Scientist: What surface does the binder cover on this target, bacterial cyclic pyranopterin monophosphate synthase?

Target: MVDVTSKSESDRRAVARGRVMVNPSTLAMVRDQLSGADTTLRKGDVLGVARLAGILAAKRTADLIPLCHPLPISGVQVSLCPEGDESIVIEASVRTVSRTGVEMEALTAVSVAALTVYDMCKSVDRDMRIMDIHLVEKHGGSHGDAQASRSEL

Starting binder: MKKKNNLSPSVLRALLEAVKKQIKPGIDFSDETIDKMVEKAKNMNKEEVKEFFKKYGFELDDDIFEQ

A model of the two together, with the target as the first chain:
């Protein structure tokens, strides 16, 4: 936890990314949900529900990460996109006006969205792996803007 | 013309399950009650959905509706 008593509030933003590796048959079912087709998955709209979970989780990061302070999150965007035959790429962007950055909020959003995909698909896919959760970029703060290394997903 | 919200029935159900978890034990939403609430909410516009969930102490921001 950074001491922020001497910092001014500023516009801060962070982007995180991760992926869920899935069996090709699982991804096909997810793609069918996007097209509106019936699937054998227990609950529909896997990606929509996972997106929601990520947005809610970003706003509750201080409840999960003990040294994170509650922040006035002004916006969370979460996207989940099938990529290739075996993965779902998850990206979260979080914005606030505060004395601290929102890197943990972005990482938490990706993580919980990934867990939600896992939970919704676990009855039909026993081999899923959540991987490659990392910070893509951040803006604002006392050290100026920084862009984290990007990885292709 | 009334502009509907863009939340799928599954997302609306997930929101109602989150509300259920925040309500004190002893107020239980049956699956049938949640089904009826999903049907009602899917026909609401964005502001009506926000007001609907606010009555349960669950405030929705605009980011939920942005896709």
């Amino acid at each position: 936890m950074v001491d922020v008593t001497s910092k001014s509030e500023s516009d801060r933003r962070a982007v995180a990314r991760g992926r869920v590796m899935v069996n090709p048959s699982t991804l096909a079912m997810v793609r069918d949900q996007l097209s509106g087709a019936d699937t054998t998955l227990r609950k529909g709209d896997v990606l929509g529900v996972a997106r929601l979970a990520g947005i809610l989780a970003a706003k509750r990061t201080a409840d999960l990460i003990p040294l994170c302070h509650p922040l006035p999150i002004s916006g969370v965007q979460v996207s989940l996109c099938p990529e290739g035959d075996e993965s779902i790429v998850i990206e979260a962007s979080v914005r606030t006006v505060s004395r601290t950055g929102v890197e943990m909020e972005a990482l938490t959003a990706v993580s919980v969205a990934a867990l939600t995909v896992y939970d919704m698909c676990k009855s039909v896919d026993r081999d899923m792996r959540i991987m490659d959760i990392h910070l893509v970029e951040k803006h604002g703060g006392s050290h100026g803007d920084a862009q984290a290394s990007r990885s292709e997903l | 013309m009334k502009k509907k919200n863009n939340l799928s029935p599954s997302v609306l159900r997930a929101l109602l399950e989150a509300v259920k978890k925040q309500i004190k034990p002893g107020i239980d939403f049956s699956d049938e009650t949640i089904d009826k609430m999903v049907e009602k909410a899917k026909n609401m516009n964005k502001e009506e959905v926000k007001e609907f969930f606010k009555k349960y102490g669950f405030e929705l921001d605009d980011d939920i509706f942005e896709q």

Colleague: A helix face and the neighbouring loop and strand. The binder's Val11, Leu15 and Ile64 lie against that helix, around the target's Leu52. At the edges, binder Ser8 hydrogen-bonds to Asp45, binder Asp61 and Asp63 pair with Lys59, and the tail's backbone holds Arg51. All structures and outcomes here are computed, not measured.

Scientist: The first candidate has proline in place of Ser8, glutamate for Val11 and lysine for Ile64. Better, worse or a tie?

Colleague: Far worse, by prediction, with no reliable pose. Two charges replace hydrophobic contacts, and proline lacks serine's hydroxyl, so any of the swaps could be responsible.

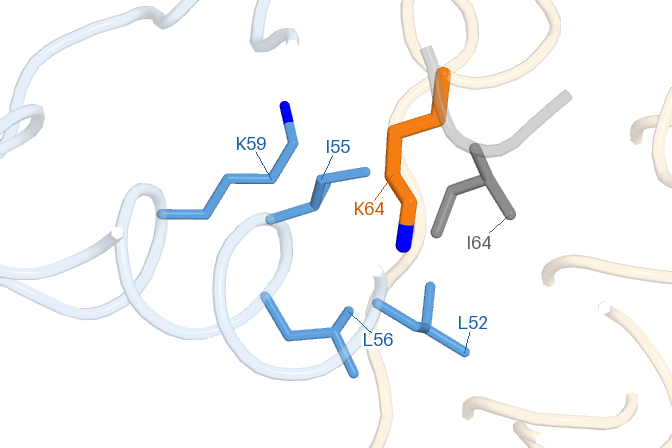
Lysine in place of Ile64 near target Leu52 and Ile55, with the old side chain gray, the new orange and target residues blue. In every panel, a dashed line is a polar contact in that particular model; the text goes by what most predictions agree on, which may be fewer bonds.

Scientist: Does it bind more tightly with valine in place of Asp63, lysine for Glu66 and methionine for Gln67?

Colleague: No, predicted binding is weaker. Valine packs on the target's Ile55 and Gln77 but gives up the Lys59 salt bridge and the hydrogen bond to Val76, plausibly a poor trade. Backbone bonds to Arg51 survive.

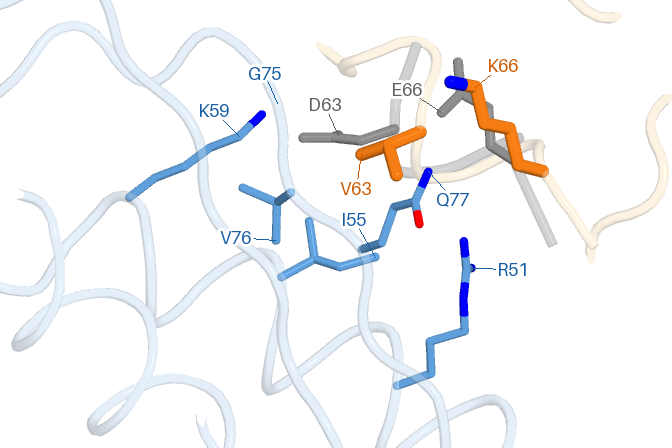
Valine for Asp63 and lysine for Glu66, with target Arg51, Lys59 and Val76.

Scientist: Good or bad for binding: glutamate in place of Ala18 and glutamine for Ile34?

Colleague: Good, as modelled, and this becomes the working design. Ala18 had no steady contact, whereas glutamate reaches along the target's Leu56 to form a salt bridge with Arg60. That probably explains the gain, though Gln34, with no steady contact here, isn't tested separately.

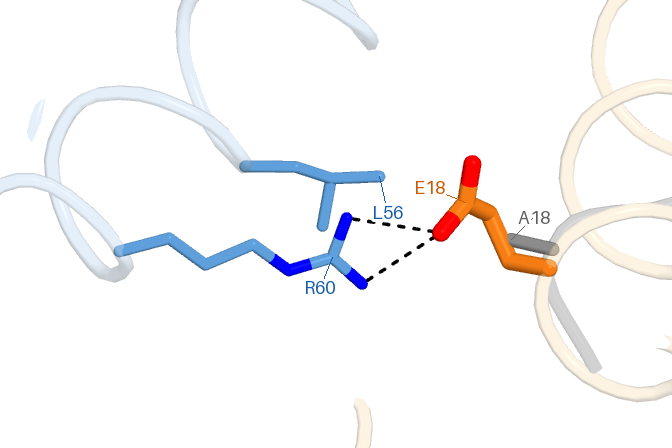
Glutamate in place of Ala18, with target Leu56 and Arg60.

Scientist: How is recognition altered by lysine in place of Ser10, leucine for Asp61 and arginine for Glu66?

Colleague: It is predicted to worsen. Lys10 trades a hydrogen bond to the target's Gly44 for packing on Asp45 and Val49. Leu61 rests against the target's Lys59, but both salt bridges to that lysine disappear, a likely cost.

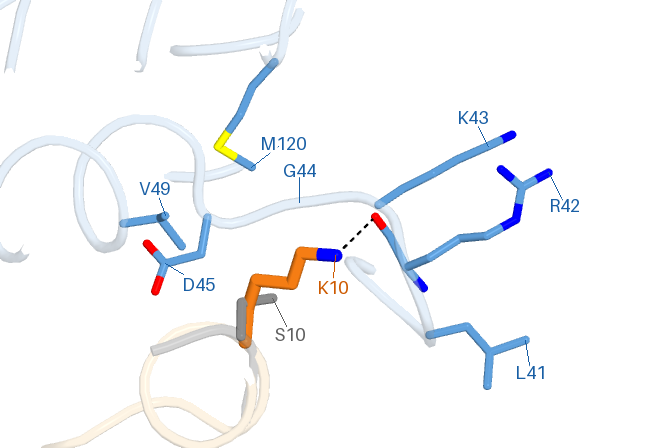
Lysine in place of Ser10, with target Gly44, Asp45 and Val49.

Scientist: How would you rate asparagine in place of Ser8, glycine for Asp61 and glutamate for Gln67?

Colleague: Far worse, as computed. Asn8 still hydrogen-bonds to the target's Asp45 but stops packing against it, and Gly61 cannot pair with Lys59. Binder Ser10 and Val11 also lose contacts, so the damage may be shared.

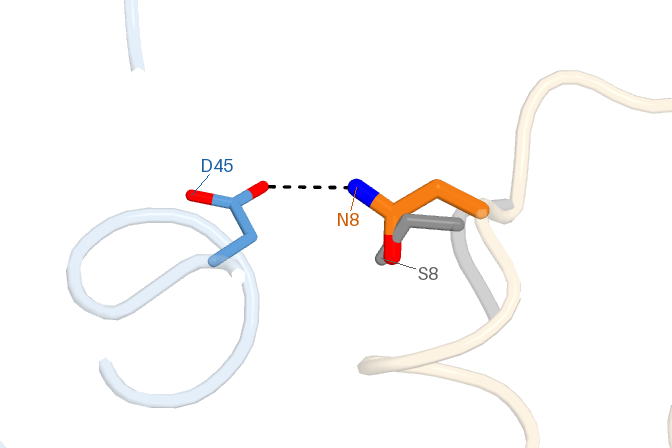
Asparagine in place of Ser8, beside target Asp45.

Scientist: Is binding tighter with aspartate in place of Ser8, glutamate for Asp61 and serine for Asp63?

Colleague: No, it's expected to be far weaker, and the pose is uncertain. Asp8 would bring like charge toward the target's Asp45, while Ser63 offers Lys59 no charge. Either could matter.

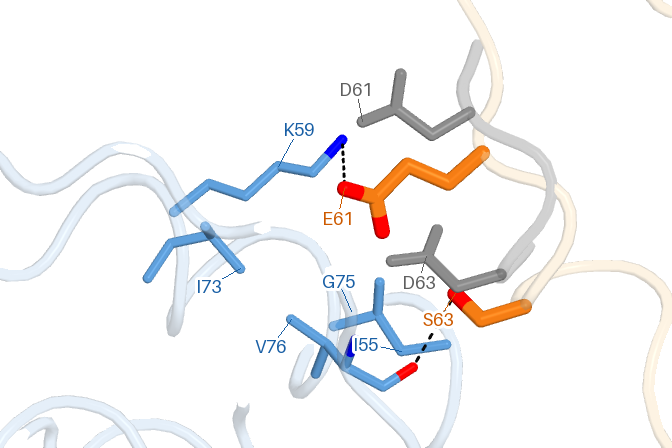
Serine for Asp63 and glutamate for Asp61, with target Lys59 and Val76.

Scientist: Is tyrosine in place of Arg13, with alanine for Ile23 and threonine for Asn45, good or bad?

Colleague: Good, the predictions say, and all three join the working design. Arg13 had no steady contact, while tyrosine packs on the target's Arg42, perhaps because an aromatic ring suits arginine better than another positive charge does. Binder Ser10 gains a hydrogen bond to Leu41, and Ala14 meets Val49. The other swaps make no lasting contact, though they could contribute indirectly.

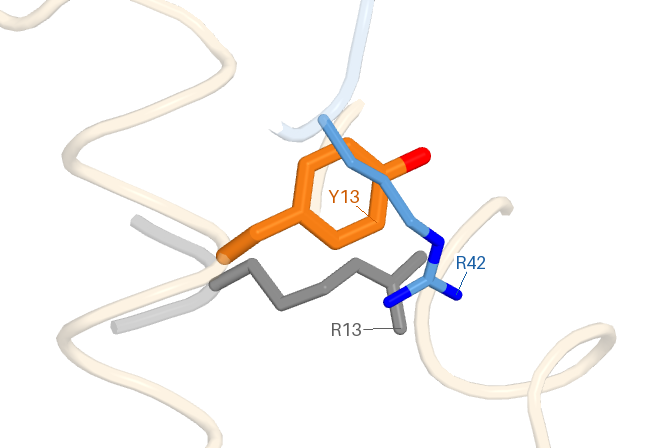
Tyrosine in place of Arg13, beside target Arg42.

Scientist: What happens to recognition with glycine in place of Ser10, lysine for Asn43 and valine for Ile64?

Colleague: Modelled recognition is about the same, so the working design stays. Glycine gives up hydrogen bonds to the target's loop, and valine keeps Leu52 but loses Ile55. New contacts between binder Asp31 and target Arg42 may compensate.

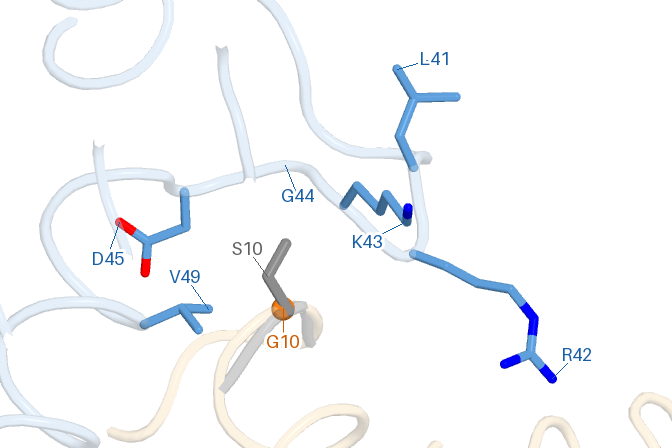
Glycine in place of Ser10, with the target loop from Leu41 to Asp45.

Scientist: What's the verdict on threonine in place of Val11 and asparagine for Leu15?

Colleague: Far worse in the prediction, with no dependable pose. Val11 covered the target's Gly48 and Val49, and Leu15 covered Leu52. The replacements are similar in size but polar, suggesting that this patch needs hydrophobic partners.

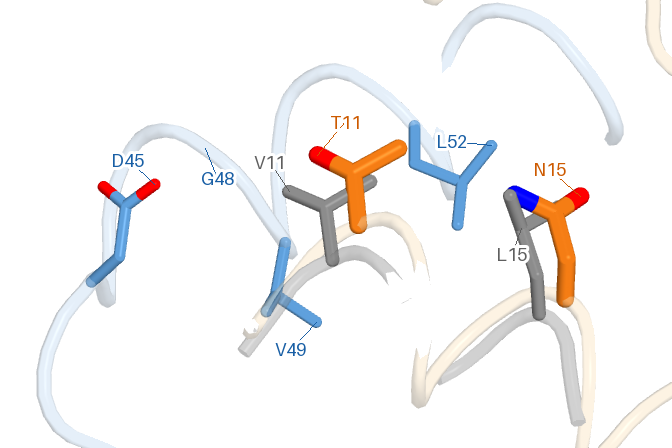
Threonine for Val11 and asparagine for Leu15, laid onto the earlier design's pose near target Val49 and Leu52.

Scientist: Do valine in place of Pro9, arginine for Glu18 and asparagine for Asp63 tighten binding?

Colleague: No, computed binding is far weaker. Arg18 still lies on the target's Leu56 but puts like charge beside Arg60. Asn63 keeps its hydrogen bonds yet loses the Lys59 salt bridge, and Val9 only grazes the target. Charge mismatch seems the likeliest cause.

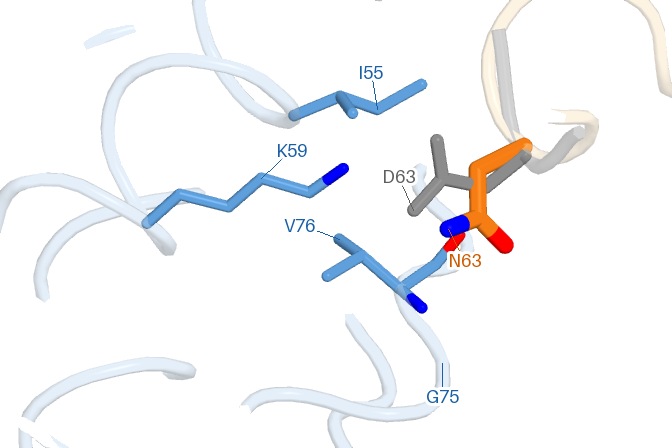
Asparagine in place of Asp63, with target Lys59 and Val76.

Scientist: Good or bad: glycine in place of Ser10, serine for Ile27 and valine for Ile64?

Colleague: Neither, by prediction. Again the hydrogen bonds to the target's loop and the Ile55 contact go, while binder Asp31 engages Arg42. Position 27 stays clear of the target.

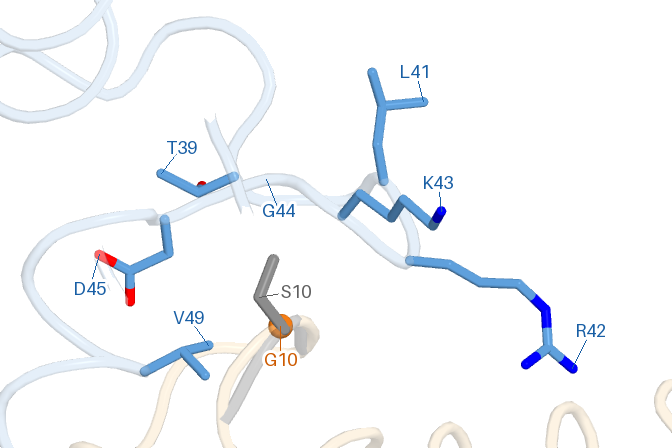
Glycine in place of Ser10, with target Leu41, Gly44 and Asp45.

Scientist: Does recognition change with alanine in place of Glu39 and valine for Ile64?

Colleague: Hardly, as modelled. Position 39 has no steady contact, and valine retains the target's Leu52 and the backbone bond to Arg51. Reaching Ile55 appears optional.

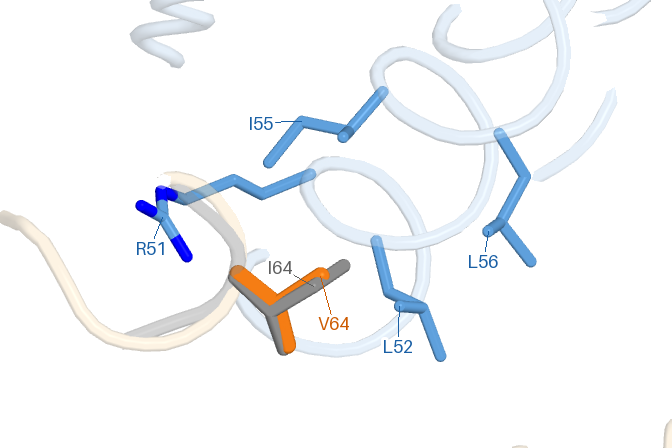
Valine in place of Ile64, with target Arg51, Leu52 and Ile55.

Scientist: Where do glutamate in place of Tyr13 and glutamine for Glu66 rank?

Colleague: Worse, as computed. Glutamate might seem a natural partner for the target's Arg42, but it makes no steady contact, and binder Ser10 loses part of its hold on the loop. Gln66 keeps the backbone bond to Arg51, so losing the ring is the more visible cost.

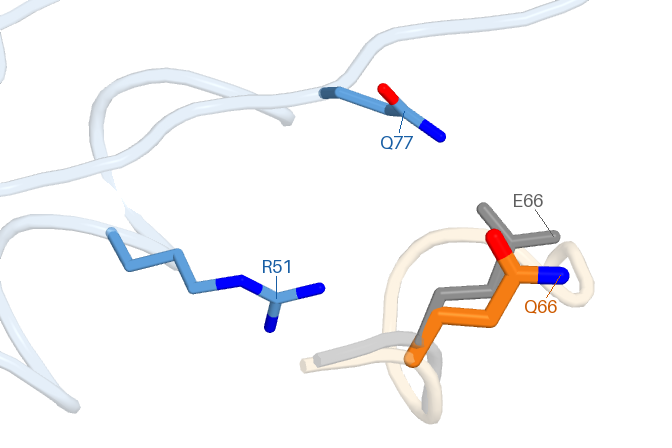
Glutamine in place of Glu66, with target Arg51 and Gln77.

Scientist: Any tighter with serine in place of Met1, glutamate for Lys3 and glutamine for Lys55?

Colleague: No, predicted binding is essentially unchanged. None of these binder positions steadily touches the target, before or after.

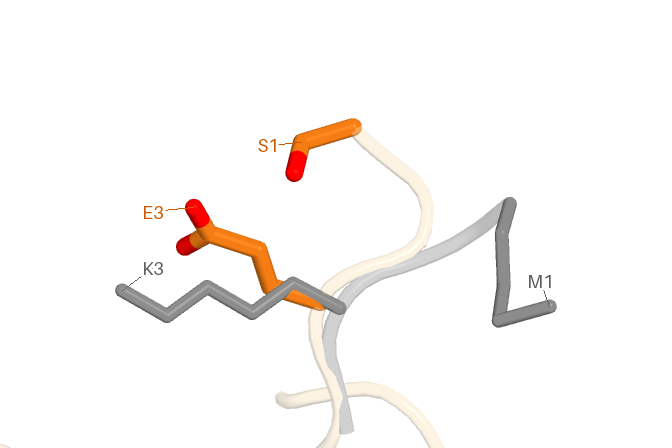
Serine for Met1 and glutamate for Lys3, with the old binder laid onto the new pose and no target residue close enough to draw.

Scientist: Does serine in place of Met1, with valine for Ile64, help or hurt?

Colleague: Neither is expected. Valine again lets go of the target's Ile55, and small gains at its Val76 and Gln77 bring no net benefit.

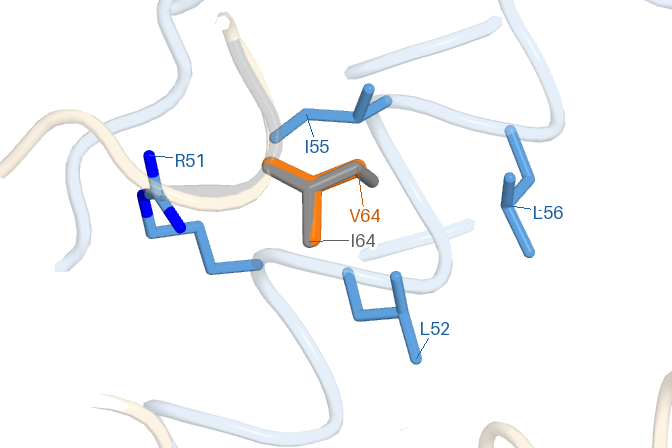
Valine in place of Ile64, beside target Leu52 and Ile55.

Scientist: How does recognition respond to phenylalanine in place of Leu15 and aspartate for Glu66?

Colleague: It worsens greatly in the prediction. Phe15 still packs on the target's Leu52 and Asp66 still bonds to Arg51, so the contacts don't explain it. The ring may fit poorly, but that's a guess.

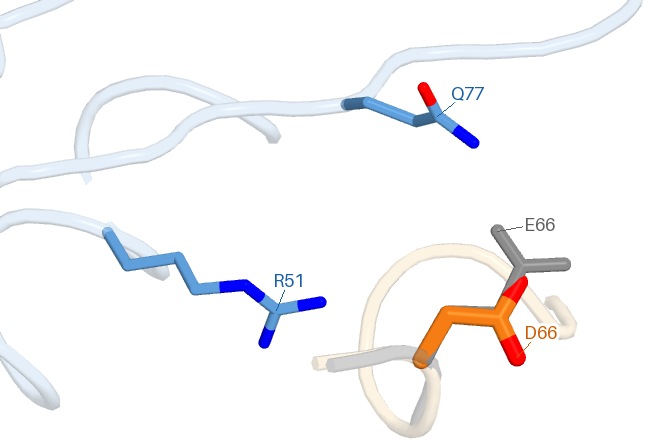
Aspartate in place of Glu66, with target Arg51 and Gln77.

Scientist: Better, worse or a tie with glycine in place of Ser10 and alanine for Val19?

Colleague: A predicted tie. Position 19 makes no steady contact, and as Ser10's hydrogen bonds go, binder Asp31 once more meets the target's Arg42.

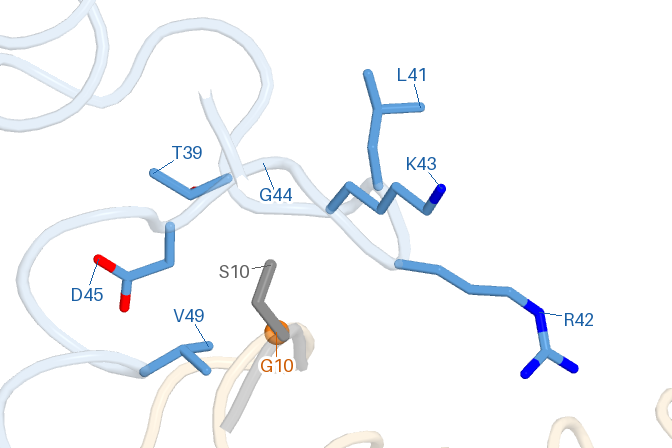
Glycine in place of Ser10, with target Leu41, Arg42 and Asp45.

Scientist: Which design comes out best overall?

Colleague: The one carrying Tyr13, Glu18, Ala23, Gln34 and Thr45, predicted to bind far better than the start: MKKKNNLSPSVLYALLEEVKKQAKPGIDFSDETQDKMVEKAKNMTKEEVKEFFKKYGFELDDDIFEQ

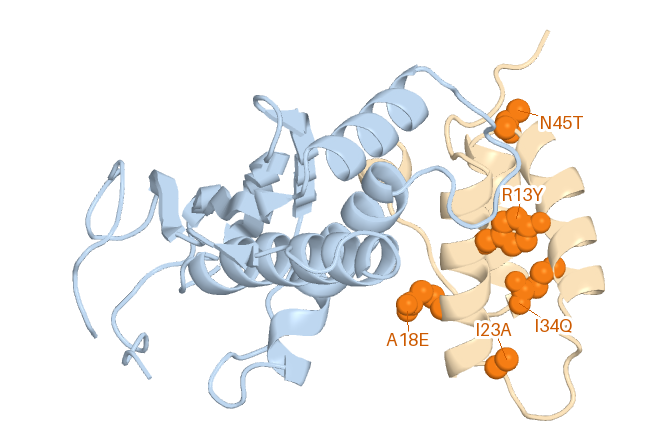
The final complex, with the target pale blue, the binder pale orange and side chains that differ from the start as orange spheres.

Scientist: So what does this target want from a binder?

Colleague: The predictions favor a hydrophobic centre with acidic flanks. Binder Val11, Ala14, Leu15 and isoleucine or valine at 64 cover the target's helix around Val49 and Leu52. Glu18 pairs with the target's Arg60, Asp61 and Asp63 pair with Lys59, and the tail's backbone holds Arg51. In the confident final model, the target's Arg42 has Tyr13 packed against it, salt bridges from Asp31 and Asp35, and a hydrogen bond from Gln34. Serine suits binder position 8, beside the target's Asp45, while position 10 tolerates glycine.

Most swaps come in groups, so individual blame is tentative. Still, the predictions argue against polar side chains in the centre, positive charge facing the target's Arg60, and removing the acids beside its Lys59.